Editing a nanobody against a bacterial phosphotransferase

How does a small antibody domain hold on to a protein surface, and which of its side chains matter most? The target is phosphoenolpyruvate--glycerone phosphotransferase from Bacillales, or possibly one domain of it. The binder is a nanobody of 112 residues, numbered straight along the chain. Everything here, structures and outcomes alike, is computed by a model; nothing has been measured in a laboratory.

Target sequence: MTQKVGIIIVSHSFQIGEGVKVLIDQVIEDVPISLACGTEDNDIGTSIEKIQGAIEQVASDSGAIIFYDLGSAKMNAEMAIELLESSSIRIAEEIPVVEGSYIAAVESNLGKSLEEIMSSLEKIKINM
Starting nanobody: EVQLVESGGGLVQAGGSLRLSCVASGINFSIRVLAWYRQPPGNERDWVATIVFNVELLADSVKGRFTVSRDNAKNTLYLQMNSLEPEDTATYYCWDIKLGIWGQGTLVTVSS

This is the structural model for those sequences.
Amino acid sequence: MTQKVGIIIVSHSFQIGEGVKVLIDQVIEDVPISLACGTEDNDIGTSIEKIQGAIEQVASDSGAIIFYDLGSAKMNAEMAIELLESSSIRIAEEIPVVEGSYIAAVESNLGKSLEEIMSSLEKIKINM
Amino acid sequence: EVQLVESGGGLVQAGGSLRLSCVASGINFSIRVLAWYRQPPGNERDWVATIVFNVELLADSVKGRFTVSRDNAKNTLYLQMNSLEPEDTATYYCWDIKLGIWGQGTLVTVSS
């Protein structure tokens, strides 16, 4: 079985993460997608432990990409990657979570490699 | 009823250009992802181009020669093919990834 690049959505809000996944589900199937949304107590925020679990759900030799909503989620995602010592997890920095995860899911469905997808995402970086 | 209808194919000399159209009906075109594939004679269908929002995704074999675009007002996906080569000879298909629906195809023949 060909393993596809995984998509990980990190958000401060369950509703944001679920909403993004619903949009992606309109266009693709059979792409590994996991969510890490909210604190451990399911309040607004993020959780390193949830991010670690989300990485483990979708990670493979093909790798995975983390998309995040707000800057503090990036910091927790970086820490989760370090703690897991996983080799093929990338963070989509300065990339809009909705558009980025949607494009990445399409390319993953097409069988694109992690590096090919990251290269495409460079075209939609936001300048904030 | 969902339909994808391709047009614009034909016979063209190497180095020439063609513009293909795919008109979609029965789907929410603004949020759907449609793709161009091509099937050379006697071969499998190969992905050619996709546009997601306003981001072009192109197969390496066509980068710099083809562009893909969409017109939401006309529910139409376009493929502009420039600097055509004989290896571009194929039936070109429009595809909706989620629904697994293909159009009827439009034949492009590139002669030397």
């Amino acid at each position: 079985m060909t393993q596809k690049v995984g998509i990980i959505i990190v958000s401060h809000s369950f509703q944001i993460g679920e909403g993004v996944k619903v949009l992606i589900d309109q266009v693709i199937e059979d792409v590994p997608i996991s969510l890490a949304c909210g604190t451990e107590d399911n309040d607004i925020g993020t959780s390193i432990e949830k991010i670690q679990g989300a990485i483990e759900q979708v990670a493979s030799d093909s790798g995975a990409i983390i998309f995040y909503d707000l800057g503090s989620a990036k910091m927790n995602a970086e820490m989760a990657i370090e703690l897991l010592e996983s080799s093929s997890i990338r963070i989509a920095e300065e990339i809009p979570v909705v558009e980025g995860s949607y494009i990445a899911a399409v390319e993953s469905n097409l069988g694109k490699s992690l590096e090919e997808i990251m290269s495409s995402l460079e075209k939609i970086k936001i300048n904030m | 009823e969902v339909q994808l209808v391709e047009s614009g194919g034909g016979l063209v000399q190497a180095g020439g250009s063609l513009r293909l159209s795919c008109v979609a009906s029965g789907i929410n075109f603004s949020i759907r992802v449609l793709a161009w594939y091509r099937q050379p004679p006697g071969n499998e269908r190969d992905w050619v181009a996709t546009i997601v929002f306003n981001v072009e995704l192109l197969a390496d074999s066509v980068k710099g020669r083809f562009t893909v675009s969409r017109d939401n007002a006309k529910n139409t996906l376009y493929l502009q093919m420039n600097s055509l080569e004989p290896e571009d000879t194929a039936t070109y298909y429009c595809w909706d990834i989620k629904l697994g629906i293909w159009g009827q195809g439009t034949l492009v023949t590139v002669s030397s």

How does the starting design sit? Its three binding loops, the CDRs, meet a surface built from target helices and a nearby loop. In CDR1, valine 33 rests against the target's Val27, Tyr102 and Val106, the backbone of isoleucine 31 hydrogen-bonds to Tyr102, and the side chain of arginine 32 hydrogen-bonds to the backbone of Gln26. In CDR2, valine 52, phenylalanine 53 and valine 55 cover a greasy stretch around target Tyr102 and Ile103, while leucine 57 lies against Glu107. In CDR3, lysine 98 forms a salt bridge with target Glu29 and hydrogen-bonds to the backbone of Asp25. Framework tryptophan 47 covers target Leu110 and Lys112.

Each mutant below is compared with the working design, the best so far. A mutant that beats it takes its place; otherwise its edits are dropped.

What if three contact positions change at once: threonine 50 to methionine, valine 55 to tyrosine and isoleucine 97 to phenylalanine? In the working design, threonine 50 grazes target Val106 and Leu110, valine 55 sits on Ile103, and isoleucine 97 lightly meets Val27, Ile28, Val106 and Asn109. The mutant comes out behind in the prediction. The model finds no placement it trusts, so new contacts cannot be read. All three side chains grow, and the added bulk may be hard to fit, but no single edit can be blamed.

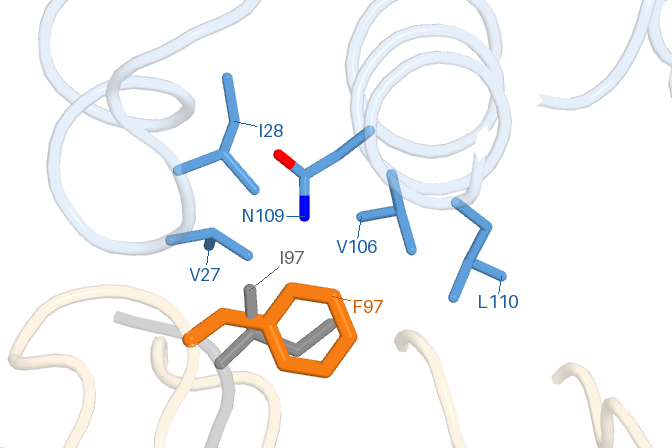
Isoleucine 97 to phenylalanine near target Val27, Ile28, Val106, Asn109 and Leu110, with the old side chain gray, the new one orange and target residues blue. The close-ups each come from a single predicted structure, whose polar contacts are dashed; the text counts only contacts that most of the models share.

Can a flat ring give way to a branched chain? Phenylalanine 53 in CDR2, which covers target Glu99, Tyr102 and Ile103, becomes isoleucine, and isoleucine 97 in CDR3 becomes leucine. The mutant is expected to be a stronger binder, and both edits are carried forward. Isoleucine 53 keeps all three contacts, and leucine 97 now rests firmly on target Ile28. That firmer greasy contact may help, though the two edits are not separated.

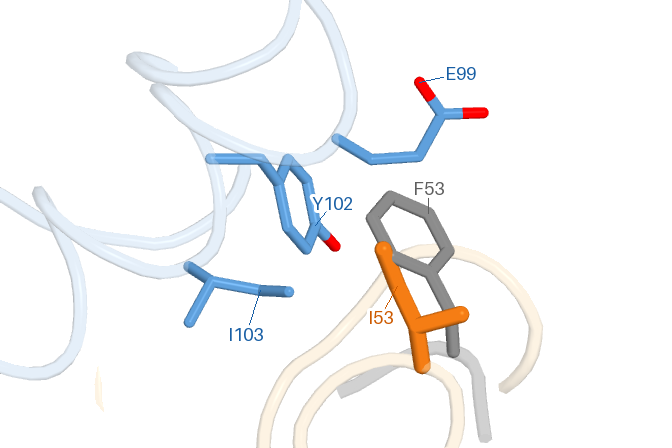
Phenylalanine 53 to isoleucine beside target Glu99, Tyr102 and Ile103.

What happens when isoleucine 31 becomes methionine, leucine 57 phenylalanine and leucine 97 alanine? The first gives a backbone hydrogen bond to target Tyr102, the second lies on Glu107, and the third on Ile28. The modelled interaction gets much weaker, with no reliable placement to inspect. Alanine is too small to offer the greasy surface of leucine, which may contribute, but the other two edits remain suspects.

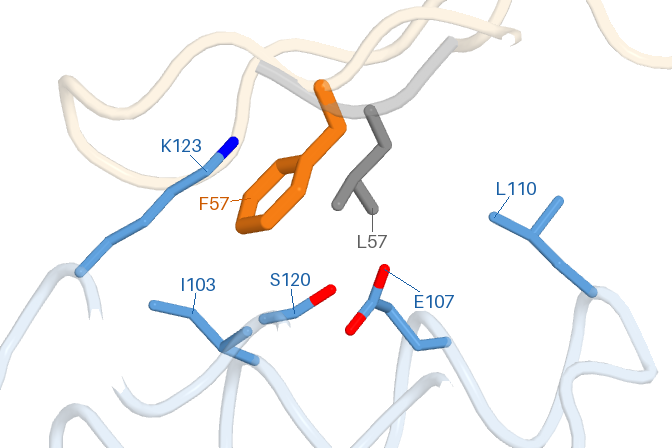
Leucine 57 to phenylalanine near target Ile103, Glu107, Leu110, Ser120 and Lys123.

Would a positive charge help beside the acidic Glu107? Threonine 50 becomes arginine, alongside isoleucine 31 to leucine and isoleucine 53 to valine. Threonine 50 only skims target Val106 and Leu110, while isoleucine 53 covers Glu99, Tyr102 and Ile103. The prediction shows a large loss. Arginine 50 does form a salt bridge with Glu107, but it also comes near the like-charged Lys112. Leucine 31 keeps the backbone bond to Tyr102, whereas valine 53 holds only Tyr102, and tryptophan 47 lets go of Leu110. The smaller valine may cover too little, so one new salt bridge does not make up the difference.

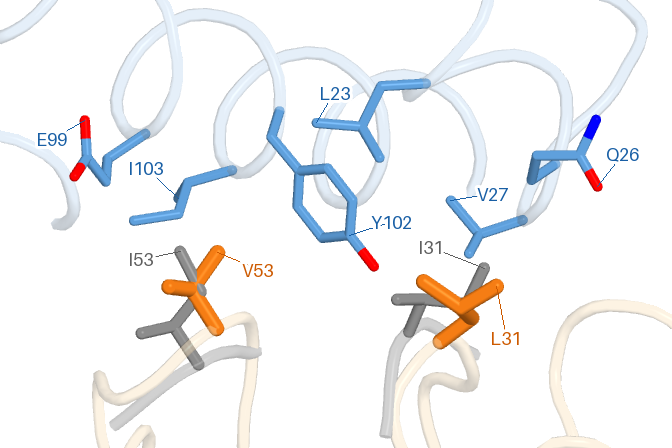
Isoleucine 53 to valine and isoleucine 31 to leucine, with target Leu23, Gln26, Val27, Glu99, Tyr102 and Ile103.

How much does the charge on lysine 98 matter? It becomes glutamine, while leucine 97 becomes aspartate and asparagine 54 becomes isoleucine. Lysine 98 holds the salt bridge to target Glu29 and bonds to the backbone of Asp25, leucine 97 lies on Ile28, and asparagine 54 just reaches Ile124. This mutant is expected to be a much weaker binder, and its placement is uncertain. Glutamine is neutral and cannot keep the salt bridge, a likely part of the loss, although aspartate 97 also puts a charge where a greasy side chain was.

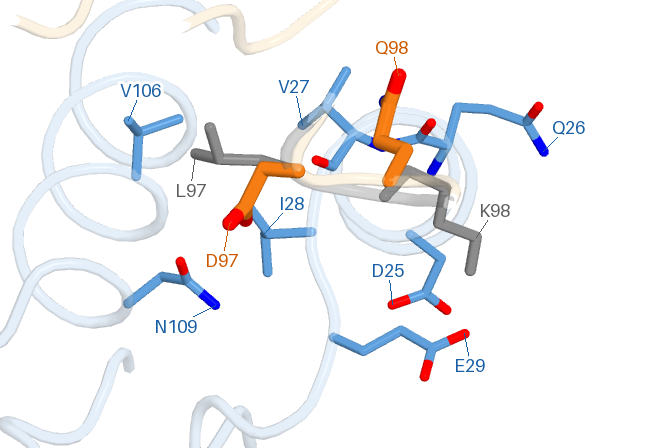
Lysine 98 to glutamine and leucine 97 to aspartate, laid onto the earlier pose near target Asp25, Gln26, Val27, Ile28, Glu29, Val106 and Asn109.

Can CDR1 be made more polar? Isoleucine 31 becomes arginine and arginine 32 asparagine, with valine 55 to alanine in CDR2. The old residues supply the bond to Tyr102, the bond to the backbone of Gln26 and the contact with Ile103. The mutant falls far behind in the prediction. The nanobody settles in a different pose: asparagine 32 hydrogen-bonds to target Glu99, arginine 31 has no steady contact, and alanine 55 only brushes Glu107, Leu110 and Lys112. Alanine offers less greasy surface than valine, which may matter, but the changed pose blurs any verdict on one position.

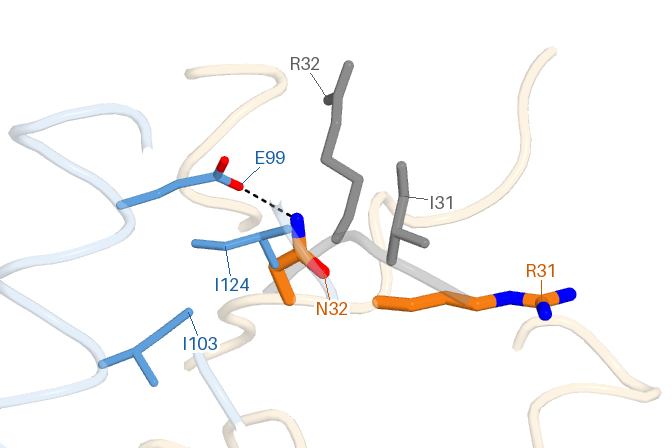
Arginine 32 to asparagine and isoleucine 31 to arginine, with the old binder laid onto the new pose near target Glu99, Ile103 and Ile124.

Is there slack in the greasy part of CDR2? Valine 52, which touches target Tyr102, Ile103 and Val106, becomes alanine, and isoleucine 53, on Glu99, Tyr102 and Ile103, becomes valine. Arginine 32, bonded to the backbone of Gln26, becomes glutamine. A large predicted loss follows, without a dependable pose. Two neighbouring side chains shrink together, so lost greasy contact is a reasonable suspicion.

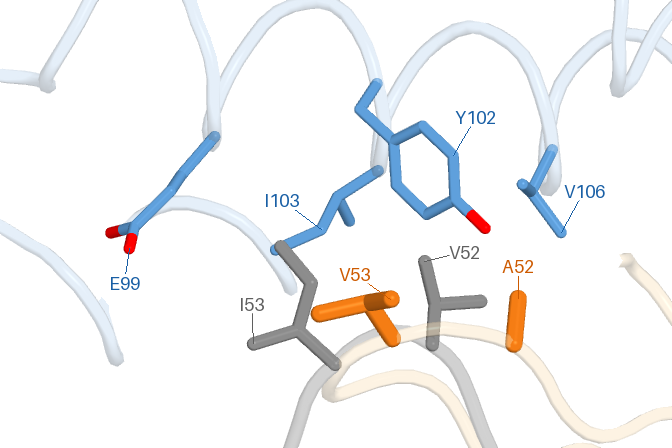
Valine 52 to alanine and isoleucine 53 to valine around target Glu99, Tyr102, Ile103 and Val106.

What if that same region carries charge? Isoleucine 53 becomes arginine and valine 55 glutamate, both leaving contacts with target Ile103, and isoleucine 31 becomes leucine. The modelled interaction weakens greatly, and the pose cannot be trusted. Charged side chains pay a cost when they are buried against greasy ones, which probably counts here.

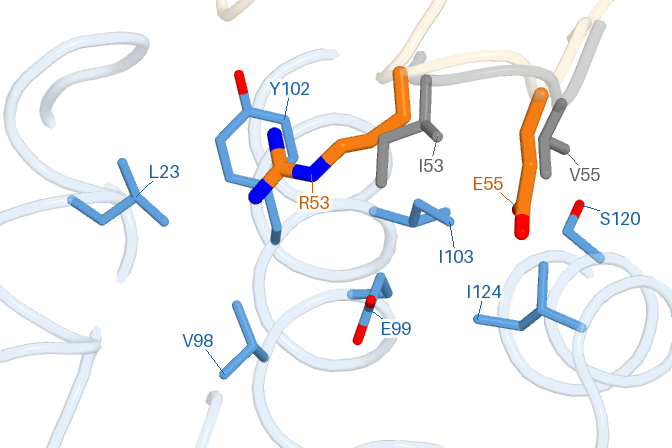
Isoleucine 53 to arginine and valine 55 to glutamate, laid onto the earlier pose near target Leu23, Val98, Glu99, Tyr102, Ile103, Ser120 and Ile124.

Do larger aromatics reach further? Arginine 32, bonded to the backbone of Gln26, becomes tryptophan, and valine 55, on target Ile103, becomes tyrosine. The mutant is expected to be a weaker binder. Yet tyrosine 55 keeps Ile103 and adds Ile124, tryptophan 32 lightly meets Gln26, and isoleucine 31 now rests on Gln26 too. These contacts do not explain the loss.

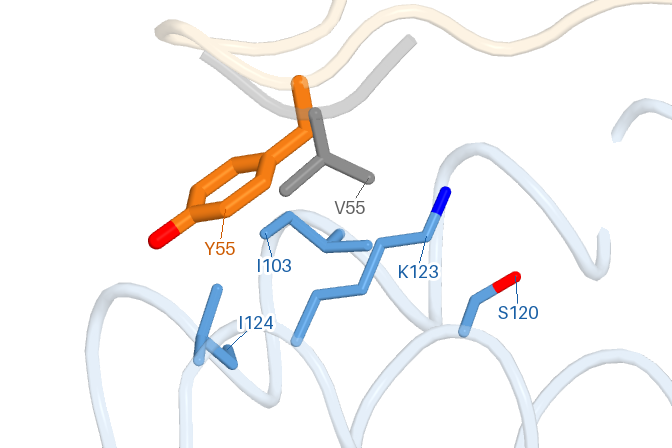
Valine 55 to tyrosine near target Ile103, Ser120, Lys123 and Ile124.

Could a lysine at 57 pair with the acidic Glu107 that leucine 57 already touches? That edit comes with valine 52 to serine, at the contact with target Tyr102, Ile103 and Val106, and leucine 97 to isoleucine, at Ile28. The mutant ends up far behind in the prediction, with no settled pose to show whether the pairing forms. Serine is small and polar, a poor replacement for valine on a greasy surface, but its share of the loss is unknown.

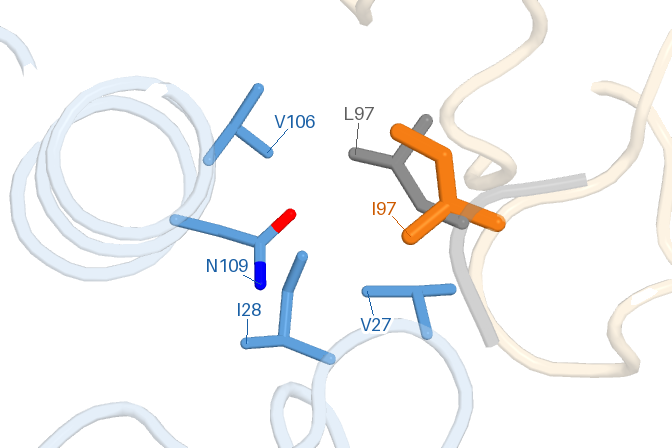
Leucine 97 to isoleucine near target Val27, Ile28, Val106 and Asn109.

What of arginine at 97, where leucine rests on target Ile28? Threonine 50, at the edge of Val106 and Leu110, also becomes phenylalanine, and leucine 57, on Glu107, becomes alanine. The prediction is a large loss, again without a clear pose. A charge among greasy neighbours is one plausible cause, and the lost bulk at 57 is another.

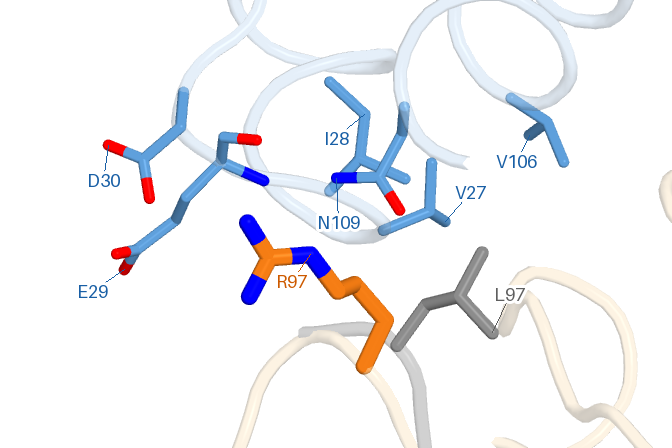
Leucine 97 to arginine, laid onto the earlier pose near target Val27, Ile28, Glu29, Asp30, Val106 and Asn109.

Does phenylalanine at 50 fare differently beside leucine 58 to tryptophan? Threonine 50 brushes target Val106 and Leu110, and leucine 58 brushes Lys112. The mutant is expected to be a far weaker binder. Phenylalanine 50 touches Leu110 only lightly and tryptophan 58 finds no steady partner. Meanwhile tryptophan 47 loses Leu110 and Lys112, and valine 52 loses Val106. The added bulk may be pushing good contacts aside.

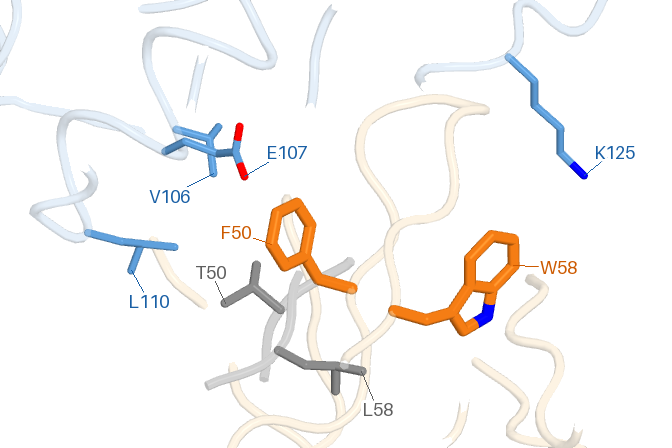
Threonine 50 to phenylalanine and leucine 58 to tryptophan near target Val106, Glu107, Leu110 and Lys125.

Can methionine replace arginine 32, which bonds to the backbone of Gln26, while leucine 97, on Ile28, becomes isoleucine? The modelled interaction gets weaker. Isoleucine 97 still rests on target Ile28, but methionine 32 has no steady contact, and lysine 98 loses a backbone-to-backbone hydrogen bond with Val27. That lost bond may contribute.

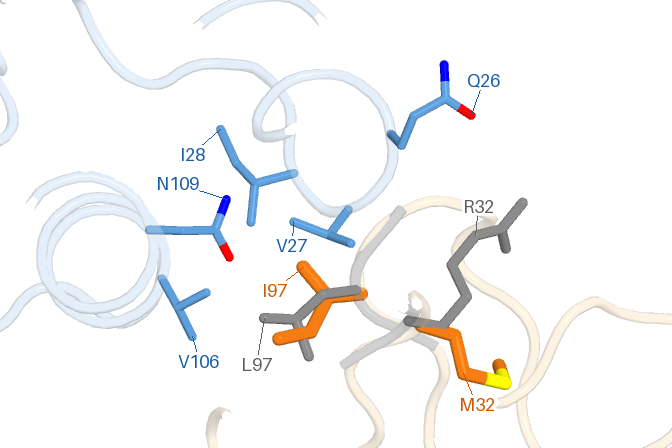
Leucine 97 to isoleucine and arginine 32 to methionine near target Gln26, Val27, Ile28, Val106 and Asn109.

And if 97 becomes methionine? Leucine 97 rests on target Ile28; with it, arginine 32, bonded to the backbone of Gln26, becomes serine, and isoleucine 53, on Glu99, Tyr102 and Ile103, returns to phenylalanine. The mutant comes out ahead in the prediction and becomes the working design. Methionine 97 now covers Ile28, Val106, Asn109 and Leu110, and phenylalanine 53 keeps its three contacts. Serine 32 only grazes Val27, and the backbone bond from isoleucine 31 to Tyr102 is gone. The long, greasy methionine is a likely contributor, though three edits arrive together.

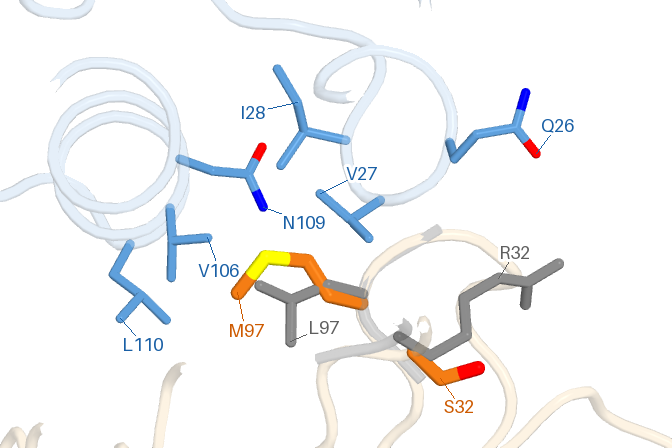
Leucine 97 to methionine and arginine 32 to serine near target Gln26, Val27, Ile28, Val106, Asn109 and Leu110.

Does position 53 need its ring? Phenylalanine 53, on target Glu99, Tyr102 and Ile103, becomes leucine, isoleucine 31, lightly on Val27, becomes valine, and tryptophan 95, lightly on Asn109, becomes phenylalanine. A predicted gain results, and all three edits are kept. Leucine 53 holds the same three residues, valine 31 grazes Gln26 and Val27, and phenylalanine 95 has no steady contact. Lysine 98 even loses a hydrogen bond to the backbone of Ile28, so the contacts do not account for the gain.

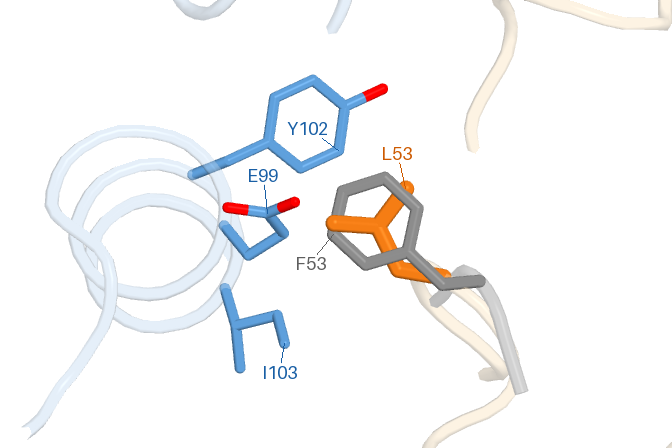
Phenylalanine 53 to leucine beside target Glu99, Tyr102 and Ile103.

How do the loops take proline? Serine 32, grazing Val27, and valine 55, on target Ile103, both become proline, and threonine 50, near Val106 and Leu110, becomes serine. The mutant drops far behind in the prediction, with its placement unresolved. Proline is rigid and may disturb the loops' shape, though the model cannot show this directly.

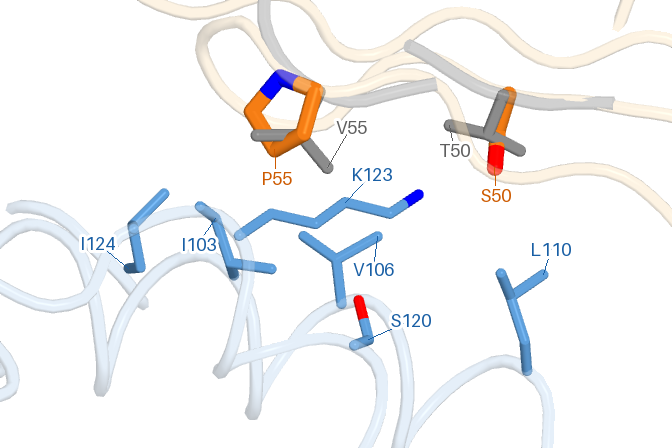
Valine 55 to proline and threonine 50 to serine, laid onto the earlier pose near target Ile103, Val106, Leu110, Ser120, Lys123 and Ile124.

What remains if position 53 loses its side chain? Leucine 53, on target Glu99, Tyr102 and Ile103, becomes glycine, and serine 32, beside Val27, becomes asparagine. This mutant is expected to be a much weaker binder. Glycine 53 makes no steady contact, asparagine 32 only skims Gln26, the pose shifts, and methionine 97 loses Asn109. The missing greasy side chain at 53 is a likely cause.

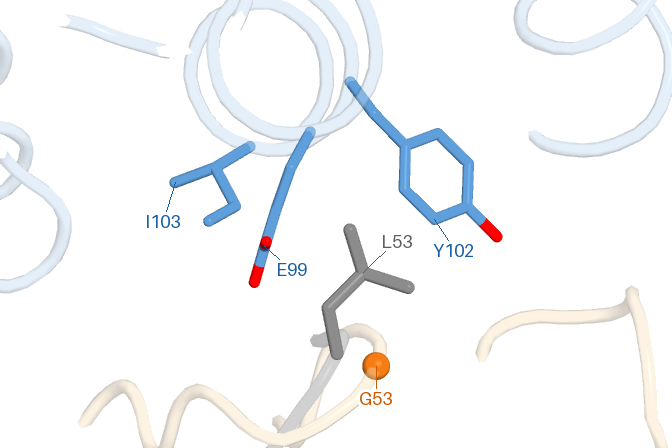
Leucine 53 to glycine beside target Glu99, Tyr102 and Ile103.

Can aromatics take over from valine 33 and lysine 98? Valine 33, on target Val27 and Val106, becomes phenylalanine; lysine 98, with its salt bridge to Glu29 and bond to the backbone of Asp25, becomes tyrosine. The modelled interaction gets far weaker. The binder adopts a different pose, with both new residues against Glu99 and tyrosine 98 hydrogen-bonded to it. Tyrosine lacks lysine's positive charge, so losing the salt bridge probably hurts.

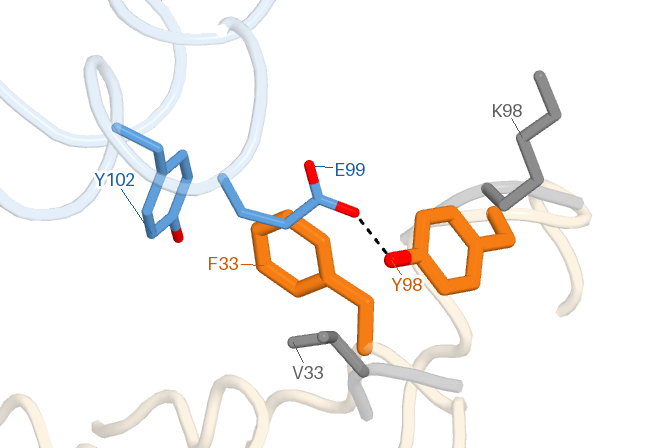
Lysine 98 to tyrosine and valine 33 to phenylalanine, with the old binder laid onto the new pose near target Glu99 and Tyr102.

So where does the working design end? It differs from the start by valine 31, serine 32, leucine 53, phenylalanine 95 and methionine 97, and is expected to be a far stronger binder than the starting design.

Final nanobody: EVQLVESGGGLVQAGGSLRLSCVASGINFSVSVLAWYRQPPGNERDWVATIVLNVELLADSVKGRFTVSRDNAKNTLYLQMNSLEPEDTATYYCFDMKLGIWGQGTLVTVSS

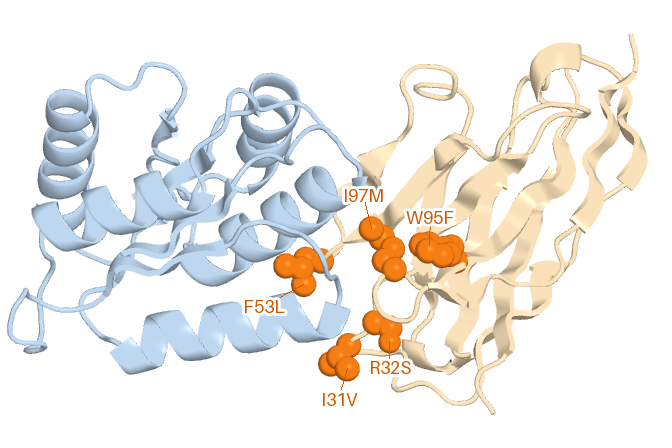
The whole final complex, with the target pale blue, the binder pale orange and the side chains that differ from the start shown as orange spheres.

What, then, does this target want from a binder? The predictions favor a greasy side chain at 53 against target Glu99, Tyr102 and Ile103: phenylalanine, isoleucine and leucine all keep those contacts, while valine, arginine and glycine appear only in losing mutants. At 97 they favor methionine, which reaches from Ile28 to Leu110; leucine also serves, but alanine, aspartate and arginine come with large losses. They favor keeping lysine 98 for acidic Glu29, and the valines at 33, 52 and 55 and leucine 57 for the greasy contacts. Position 32 seems looser, since serine does well without arginine's hydrogen bond, yet not every replacement there succeeds. At 50, no replacement for threonine comes out ahead. What to avoid is charge or proline in the greasy centre, and bulk that displaces tryptophan 47. Most edits were tried in groups, so these are leanings, not proofs.